Our target is the mRNA interferase from Phreatobacter: MTADDGRPLIHAGDVYWVDFDPMKGSEQAGARPALVISDVAYNRRSDLVIVCPITRNTRPWPTKIVMVDEPDIEGAVLVDQVRSLHRASRGFRFAGRVSPELLSAVRAKLFEIIGPGSKGAE

Our starting binder is a nanobody, numbered sequentially along its chain: QVQLQESGGGLVQAGGSLRLSCAASGSIDDIIFMGWYRQAPGKQRELVAVILADETKYADSVKGRFTISRDNAKNTVYLQMDSLRPEDTAVYYCNAVAATPGLRHYWGQGTQVTVSS

In silico complex, binder last:
Amino acid sequence: MTADDGRPLIHAGDVYWVDFDPMKGSEQAGARPALVISDVAYNRRSDLVIVCPITRNTRPWPTKIVMVDEPDIEGAVLVDQVRSLHRASRGFRFAGRVSPELLSAVRAKLFEIIGPGSKGAE
Amino acid sequence: QVQLQESGGGLVQAGGSLRLSCAASGSIDDIIFMGWYRQAPGKQRELVAVILADETKYADSVKGRFTISRDNAKNTVYLQMDSLRPEDTAVYYCNAVAATPGLRHYWGQGTQVTVSS
């Protein structure tokens, strides 16, 4: 099945190499791996994909999920750096897939990060 | 800038149902989460339900009675509220969370839900 624009579908749990903020600085970091967290229904009907970047730095941090037993990709998911990106403008190149367990853990952490929200009537 | 328009509130008898709607407009490309909070008089605003893609989370007090859903084509989120109780009486606020450093919250104006016994 293809996206509404005829391109291959992007599924939750896929990992792609993505250009983050390519205009930041002259030679800012190149493509980084990013985990797709939005489901295929969203990705099919939108120009947008919701992703979390993956870093090689696996030093523990409260909003990181270090990837364990993931054969296609190494590193840690930076859950607090979730982004909504246009598929066409960022050079998405397939890198692999993660386990359903890792995807579920990342989504759970995202819900934690938004927390109870603002106190009072903000 | 994101603008949120709620509708569907009102007065209903206990045991009844209401469906709230919230349409998002403006700079919607960065929205990651949409959801509903509520605030009863004299109480703090509390999370009712939130949705990211197909994943949902509910407050324990509404599980099994309320259902959040989303229509991606209309950028609209819904809250189906069944088996309503007087304790559900509150102003219900639509919420959107945008993917910016620090995750920015946007709020609707609120819609009153009143459940009479």
């Amino acid at each position: 099945m293809t996206a509404d624009d005829g391109r291959p579908l992007i599924h939750a749990g896929d990992v792609y190499w993505v250009d983050f903020d390519p205009m930041k600085g002259s030679e800012q970091a190149g493509a980084r791996p990013a985990l797709v967290i939005s489901d295929v229904a969203y990705n099919r009907r939108s120009d947008l994909v919701i992703v979390c970047p993956i870093t090689r730095n696996t030093r523990p941090w409260p909003t990181k999920i270090v990837m364990v037993d993931e054969p296609d990709i190494e590193g840690a998911v930076l859950v607090d750096q979730v982004r909504s990106l246009h598929r066409a403008s960022r050079g998405f190149r397939f890198a692999g897939r993660v386990s359903p367990e890792l995807l579920s853990a990342v989504r759970a952490k995202l819900f934690e990060i938004i927390g109870p929200g603002s106190k009072g009537a903000e | 800038q994101v603008q949120l328009q709620e509708s569907g509130g009102g007065l209903v008898q206990a045991g009844g149902s209401l469906r709230l709607s919230c349409a998002a407009s403006g700079s919607i490309d960065d929205i990651i989460f949409m959801g509903w909070y509520r605030q009863a008089p004299g109480k703090q605003r509390e999370l009712v339900a939130v949705i990211l893609a197909d994943e949902t989370k509910y407050a324990d007090s509404v599980k099994g009675r309320f259902t959040i859903s989303r229509d991606n084509a209309k950028n609209t989120v819904y809250l189906q509220m069944d088996s309503l109780r007087p304790e559900d009486t509150a102003v219900y606020y639509c919420n959107a969370v945008a993917a910016t450093p620090g995750l920015r919250h946007y709020w609707g104006q609120g819609t009153q839900v009143t459940v009479s016994s």

None of these binders has been made or tested, so every structure and binding effect is a computed prediction.

## Round 1: F33->L

We begin with F33->L in the binder's CDR1 loop, where the phenylalanine rests against the target's helical residues L110, F111 and I114. If I had to sum up the prediction in a word, it'd be worse. The variant has no reliable pose, but plausibly leucine covers this hydrophobic patch less fully. The starting design remains our reference, the best so far.

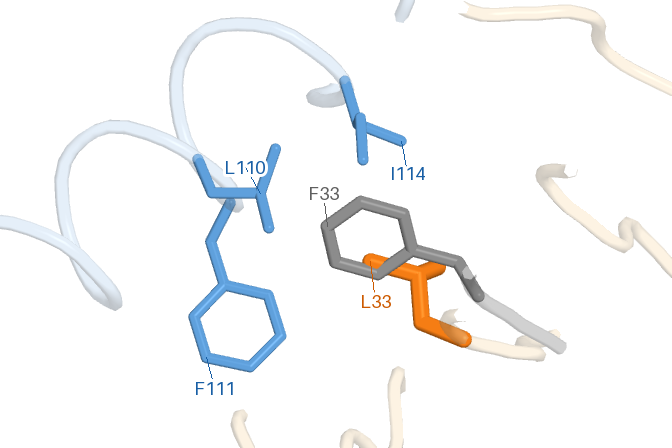
F33->L beside target L110, F111 and I114, with the old side chain gray, the new one orange and target residues blue. The close-ups each come from a single predicted structure, whose polar contacts are dashed; the description keeps to bonds found in a majority of the models.

## Round 2: I32->V + R104->H

Next comes I32->V + R104->H. In CDR1, I32 touches target I50, V82, R83 and S84, while R104 in CDR3 has no lasting contact. This variant's affinity is estimated to be higher than the reference's. Valine keeps V82 and S84, and histidine finds no steady partner. We can't credit either mutation alone, and both go into the new reference.

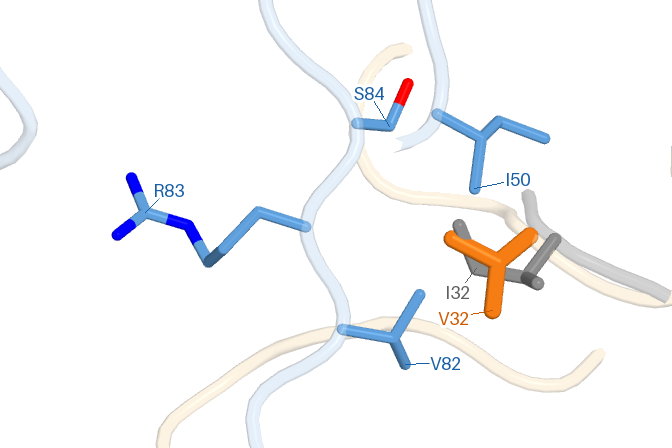
I32->V with target I50, V82, R83 and S84.

## Round 3: F33->L + E55->P

Now take F33->L + E55->P. F33 covers target L110, F111 and I114. E55, in CDR2, leans on target R107 and F111 and forms a salt bridge with R107, but sits near the target's negatively charged D39. The pair is predicted to render the binder far less potent at binding. No dependable pose emerges. Proline may strain the backbone, adding to the cost of losing the ring, and we keep neither mutation.

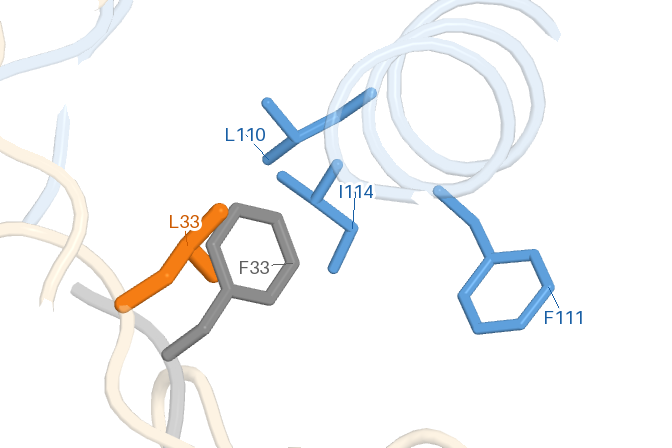
F33->L with target L110, F111 and I114.

## Round 4: H104->N

H104->N replaces the CDR3 histidine, which has no stable partner on the target. The computed outcome is a less stable complex, so histidine stays. Asparagine has no stable partner either, and the contacts don't explain the difference.

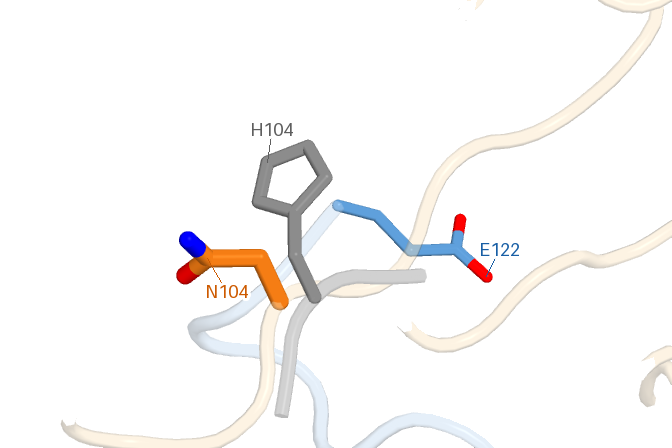
H104->N with target E122.

## Round 5: E55->I

E55->I removes the CDR2 glutamate that pairs with target R107, touches F111 and lies near D39. We would expect this variant to bind more tightly than the reference. Isoleucine still lies against R107 and F111, and binder D54 gains contact with target Y42. Hydrophobic packing and relief from charge repulsion probably outweigh the lost salt bridge. We carry I55 forward.

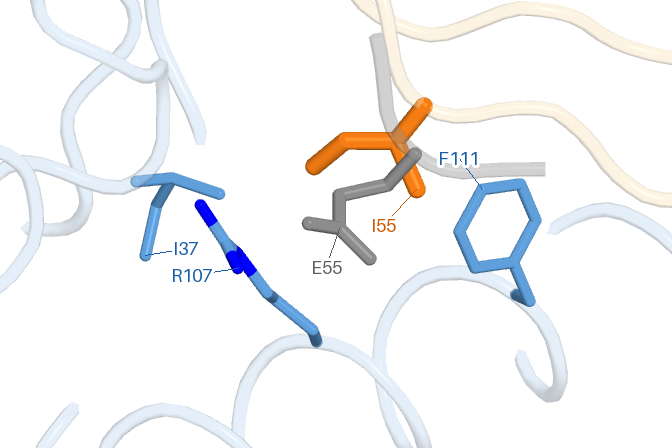
E55->I among target I37, R107 and F111.

## Round 6: V97->I

Over in CDR3, V97->I enlarges a valine that only grazes target I114. In a word, the prediction is neutral. Isoleucine makes fuller contact with I114, and binder V32 picks up target S84, but the extra contact apparently buys little. The reference keeps valine.

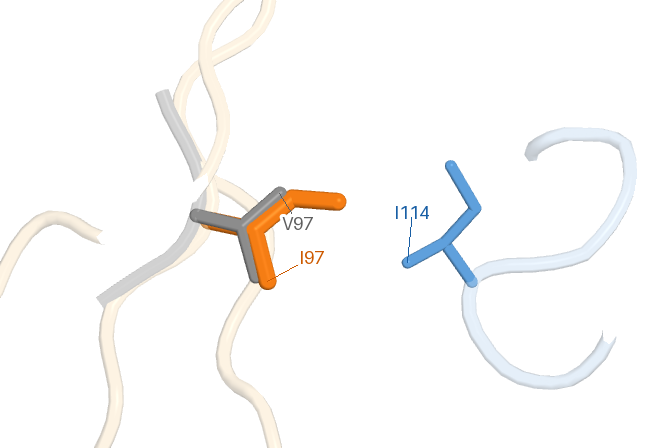
V97->I next to target I114.

## Round 7: F33->L

Here F33->L is made on the current reference, where the ring still meets target L110, F111 and I114. The estimated affinity is lower, so F33 stays. Leucine holds F111 and I114 but loses L110, which binder L52 now touches. Binder V50 also loses target I114, and binder L103 loses target I113. That suggests the ring supports the packing around it.

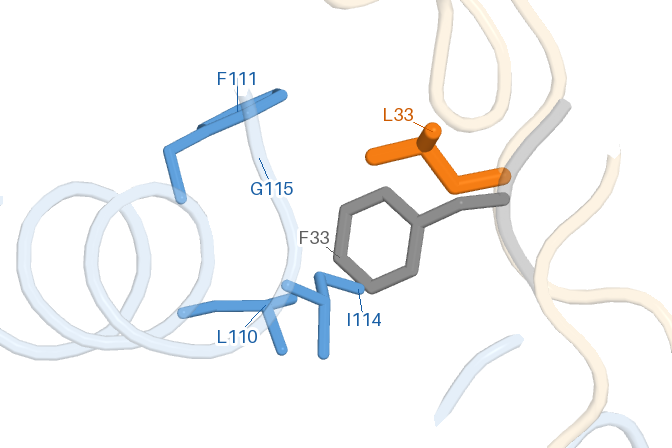
F33->L with target L110, F111, I114 and G115.

## Round 8: F33->L + T100->M

F33->L + T100->M combines that swap on the target's helix with one in CDR3, where T100 brushes target R83. As modelled, the pair may make the binder less potent at binding, and neither is kept. Leucine again misses target L110, and methionine settles on nothing. Binder V32 and L52 gain contacts, but binder V50 loses target I114. The missing ring could be enough to explain this.

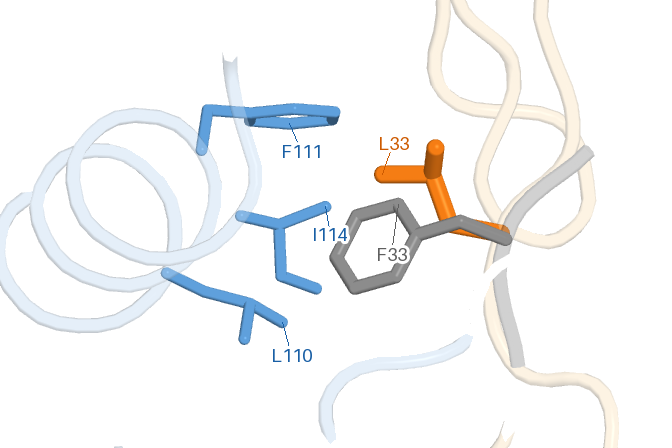
F33->L against target L110, F111 and I114.

## Round 9: A53->I

Let's turn to A53->I in CDR2, where alanine nestles against target S38 and Y42. The predicted outcome is a greatly destabilized complex. Isoleucine touches target Y42 and I50, while neighbouring binder D54 loses its salt bridge to target R45 and approaches the like-charged D39. My reading is that the branched side chain crowds the loop out of position. Alanine stays.

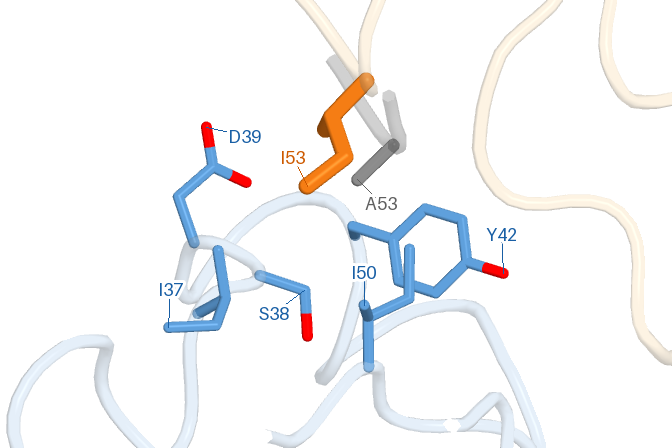
A53->I among target I37, S38, D39, Y42 and I50.

## Round 10: A53->L

A53->L puts a differently branched side chain in the same spot, by target S38 and Y42. One would expect this variant to bind far more weakly than the reference, which stands. There is no trustworthy pose to inspect, but leucine and isoleucine share their bulk, so size is the likely problem.

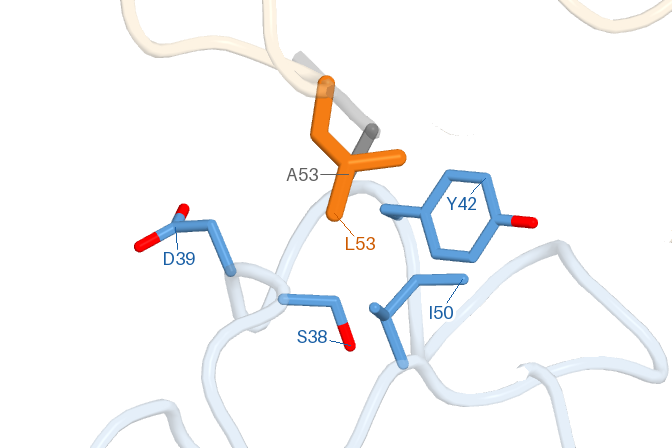
A53->L with target S38, D39, Y42 and I50.

## Round 11: L52->P

Next door, L52->P replaces a CDR2 leucine lying against target I50 and F111. I'd sum up this prediction as much worse, and leucine stays. The pose is uncertain, so we have only general chemistry to go on. Proline offers less hydrophobic reach, lacks a backbone NH and may distort the loop.

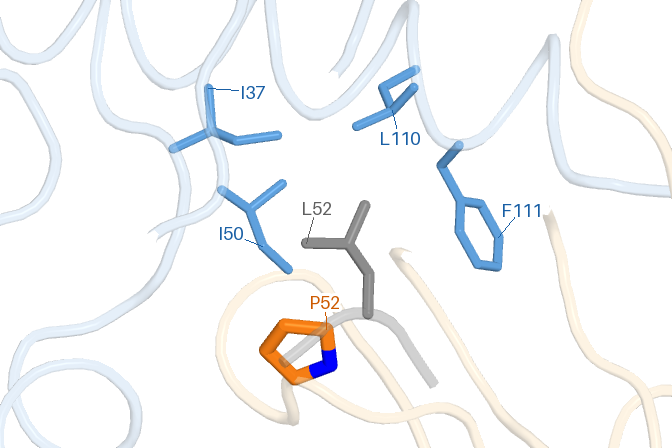
L52->P with target I37, I50, L110 and F111.

## Round 12: D54->N

D54->N neutralizes a CDR2 aspartate that rests on target Y42 and forms a salt bridge with R45. Affinity is estimated to be close to that of the reference, which keeps D54. Asparagine only skims target D39, A41 and Y42. Perhaps the salt bridge is worth little, or losing it is offset by removing a negative charge near D39.

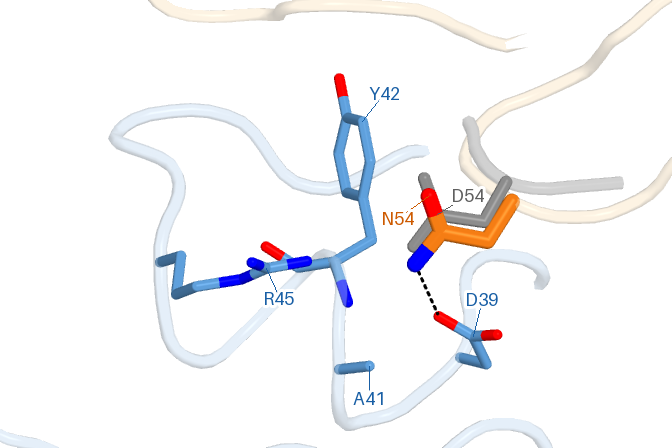
D54->N with target D39, A41, Y42 and R45.

## Round 13: D29->Y

Back in CDR1, D29->Y changes an aspartate that, in this reference, just brushes target S84 and H86. The prediction leaves the binder about equally potent at binding. Tyrosine merely grazes S84, so its ring seems to find nothing useful to cover. We stay with aspartate.

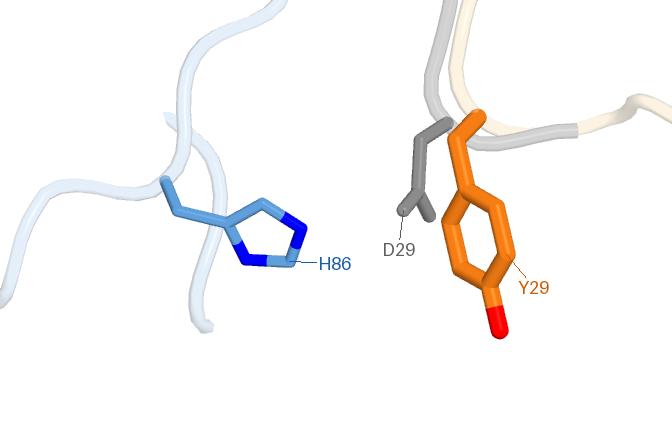
D29->Y near target H86.

## Round 14: A53->F

A53->F places an aromatic ring where the CDR2 alanine meets target S38 and Y42. The modelled outcome is a far less stable complex, so the reference holds. Phenylalanine reaches target I37, S38 and I50, and the binder shifts. Its D54 trades target Y42 for a salt bridge to R107, and its L103 gains target I114, but its V50 and L52 lose target I114 and I50, respectively. As with isoleucine and leucine, there seems to be too little room.

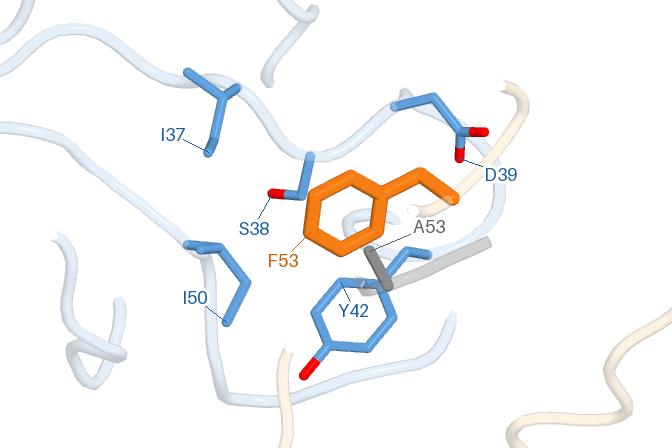
A53->F among target I37, S38, D39, Y42 and I50.

## Round 15: A99->G

Now A99->G removes the methyl group from a CDR3 alanine that sits against target R83. We would expect tighter binding than with the reference. Glycine makes a backbone hydrogen bond to R83, and binder V32 gains target S84. Glycine's small size and flexibility probably let the backbone come closer. G99 joins the reference.

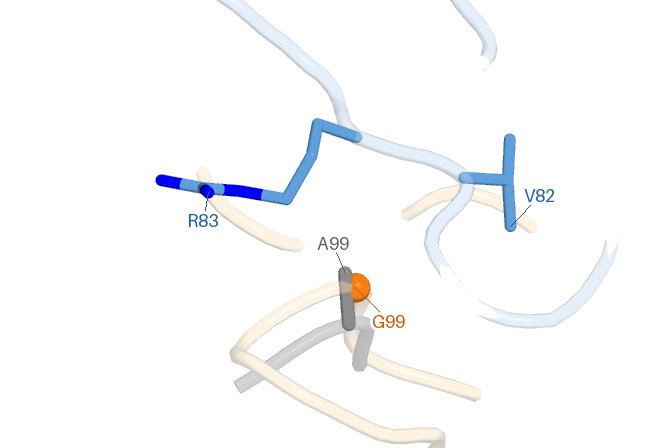
A99->G beside target V82 and R83.

## Round 16: D30->S

D30->S changes a CDR1 aspartate in glancing contact with target S84. My one word for this prediction is neutral. Serine makes no persistent contact, suggesting that this position contributes little, and the mutation isn't carried forward.

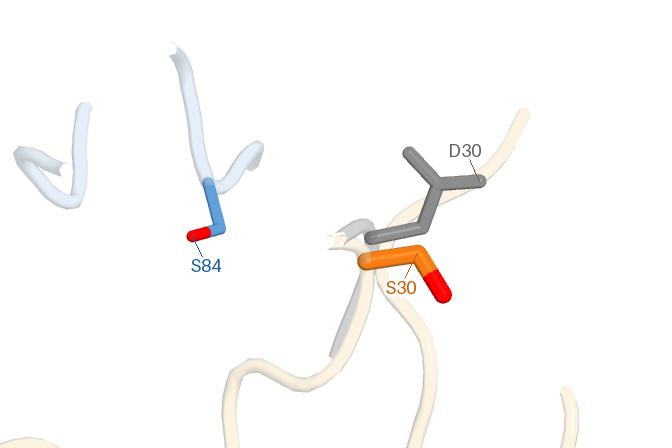
D30->S with target S84.

## Round 17: V32->L

V32->L lengthens the CDR1 valine lying along target V82, R83 and S84. The estimated affinity falls below the reference's, so valine stays. Leucine touches the same residues, but binder D29 loses its backbone hydrogen bond to target S84 and its hydrogen bond to H86. The longer side chain may nudge CDR1 out of place, though the tolerance for D29->Y makes me wary of blaming those bonds alone.

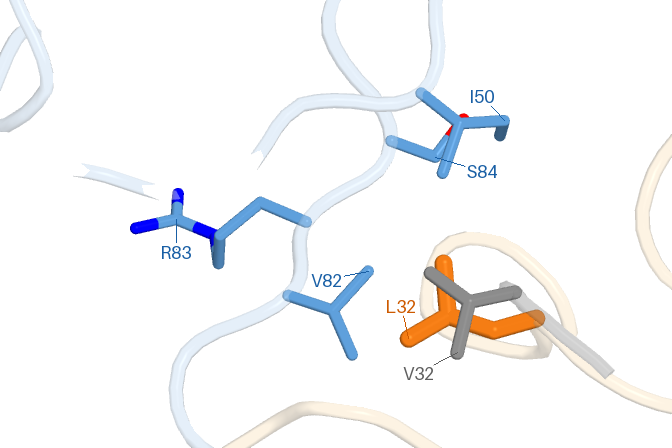
V32->L with target I50, V82, R83 and S84.

## Round 18: L103->A

L103->A shortens the CDR3 leucine that presses against target I113. This is predicted to render the binder much less potent at binding. Alanine has no steady contact with the target, so the likely cost is lost hydrophobic packing on the helix. We keep leucine.

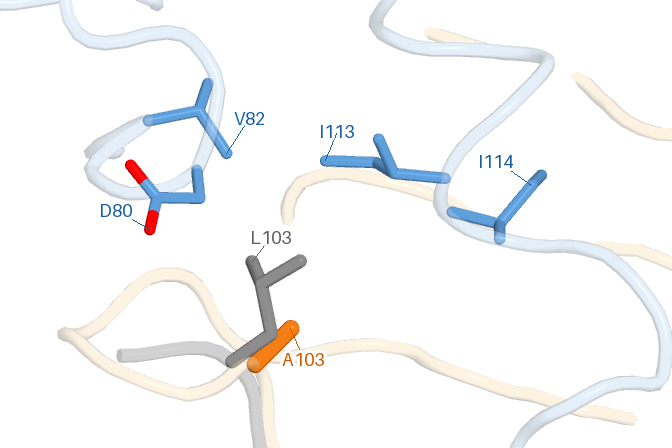
L103->A with target D80, V82, I113 and I114.

## Round 19: F33->L

With G99 in the binder, F33->L again replaces the ring on target L110, F111 and I114. The computed outcome is a destabilized complex, and F33 stays. Leucine keeps only F111 and I114. Binder L52 gains target L110 and F111, and binder V32 gains target I50, but those contacts apparently can't stand in for the ring.

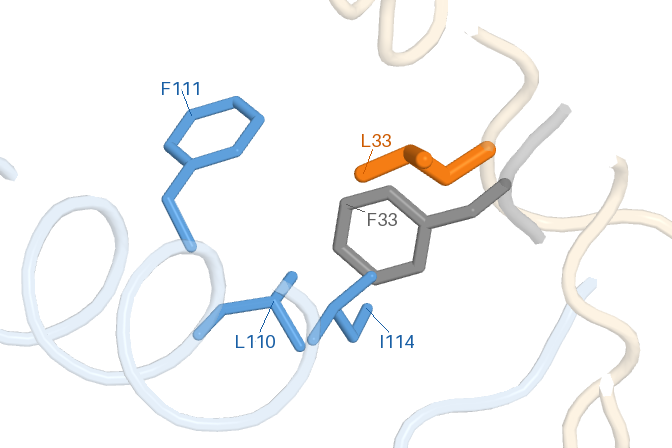
F33->L beside target L110, F111 and I114.

## What this target wants

The best design carries I32->V + E55->I + A99->G + R104->H. It is predicted to bind far better than the start, and its interface is modelled with confidence.

Here is its sequence: QVQLQESGGGLVQAGGSLRLSCAASGSIDDIVFMGWYRQAPGKQRELVAVILADITKYADSVKGRFTISRDNAKNTVYLQMDSLRPEDTAVYYCNAVAGTPGLHHYWGQGTQVTVSS

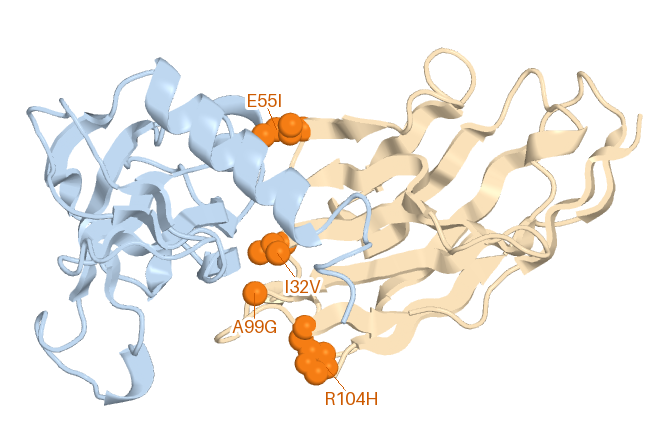
The final complex, with the target pale blue, the binder pale orange and side chains that differ from the start as orange spheres.

The predictions favor hydrophobic cover for the target's helix from R107 to I114. On the binder, that means phenylalanine at 33 against target L110, F111 and I114, leucine at 103 to reach target I113, and isoleucine over glutamate at 55. Binder V50, K57 and framework Y37 also make contacts on or just beyond this helix, though no round varies them.

Along the target's V82 to S84, they favor compact binder residues: valine over leucine at 32, and glycine at 99 for a backbone hydrogen bond. In CDR2, they favor leucine at 52 against target I50, and a small alanine at 53 against target Y42. Histidine is preferred to asparagine at binder 104, for no visible reason, while the mutations tried at binder 29, 30, 54 and 97 make little predicted difference.

What the predictions tell us to avoid in the binder is bulk at 53, smaller side chains at 33 or 103, and proline at 52 and probably at 55.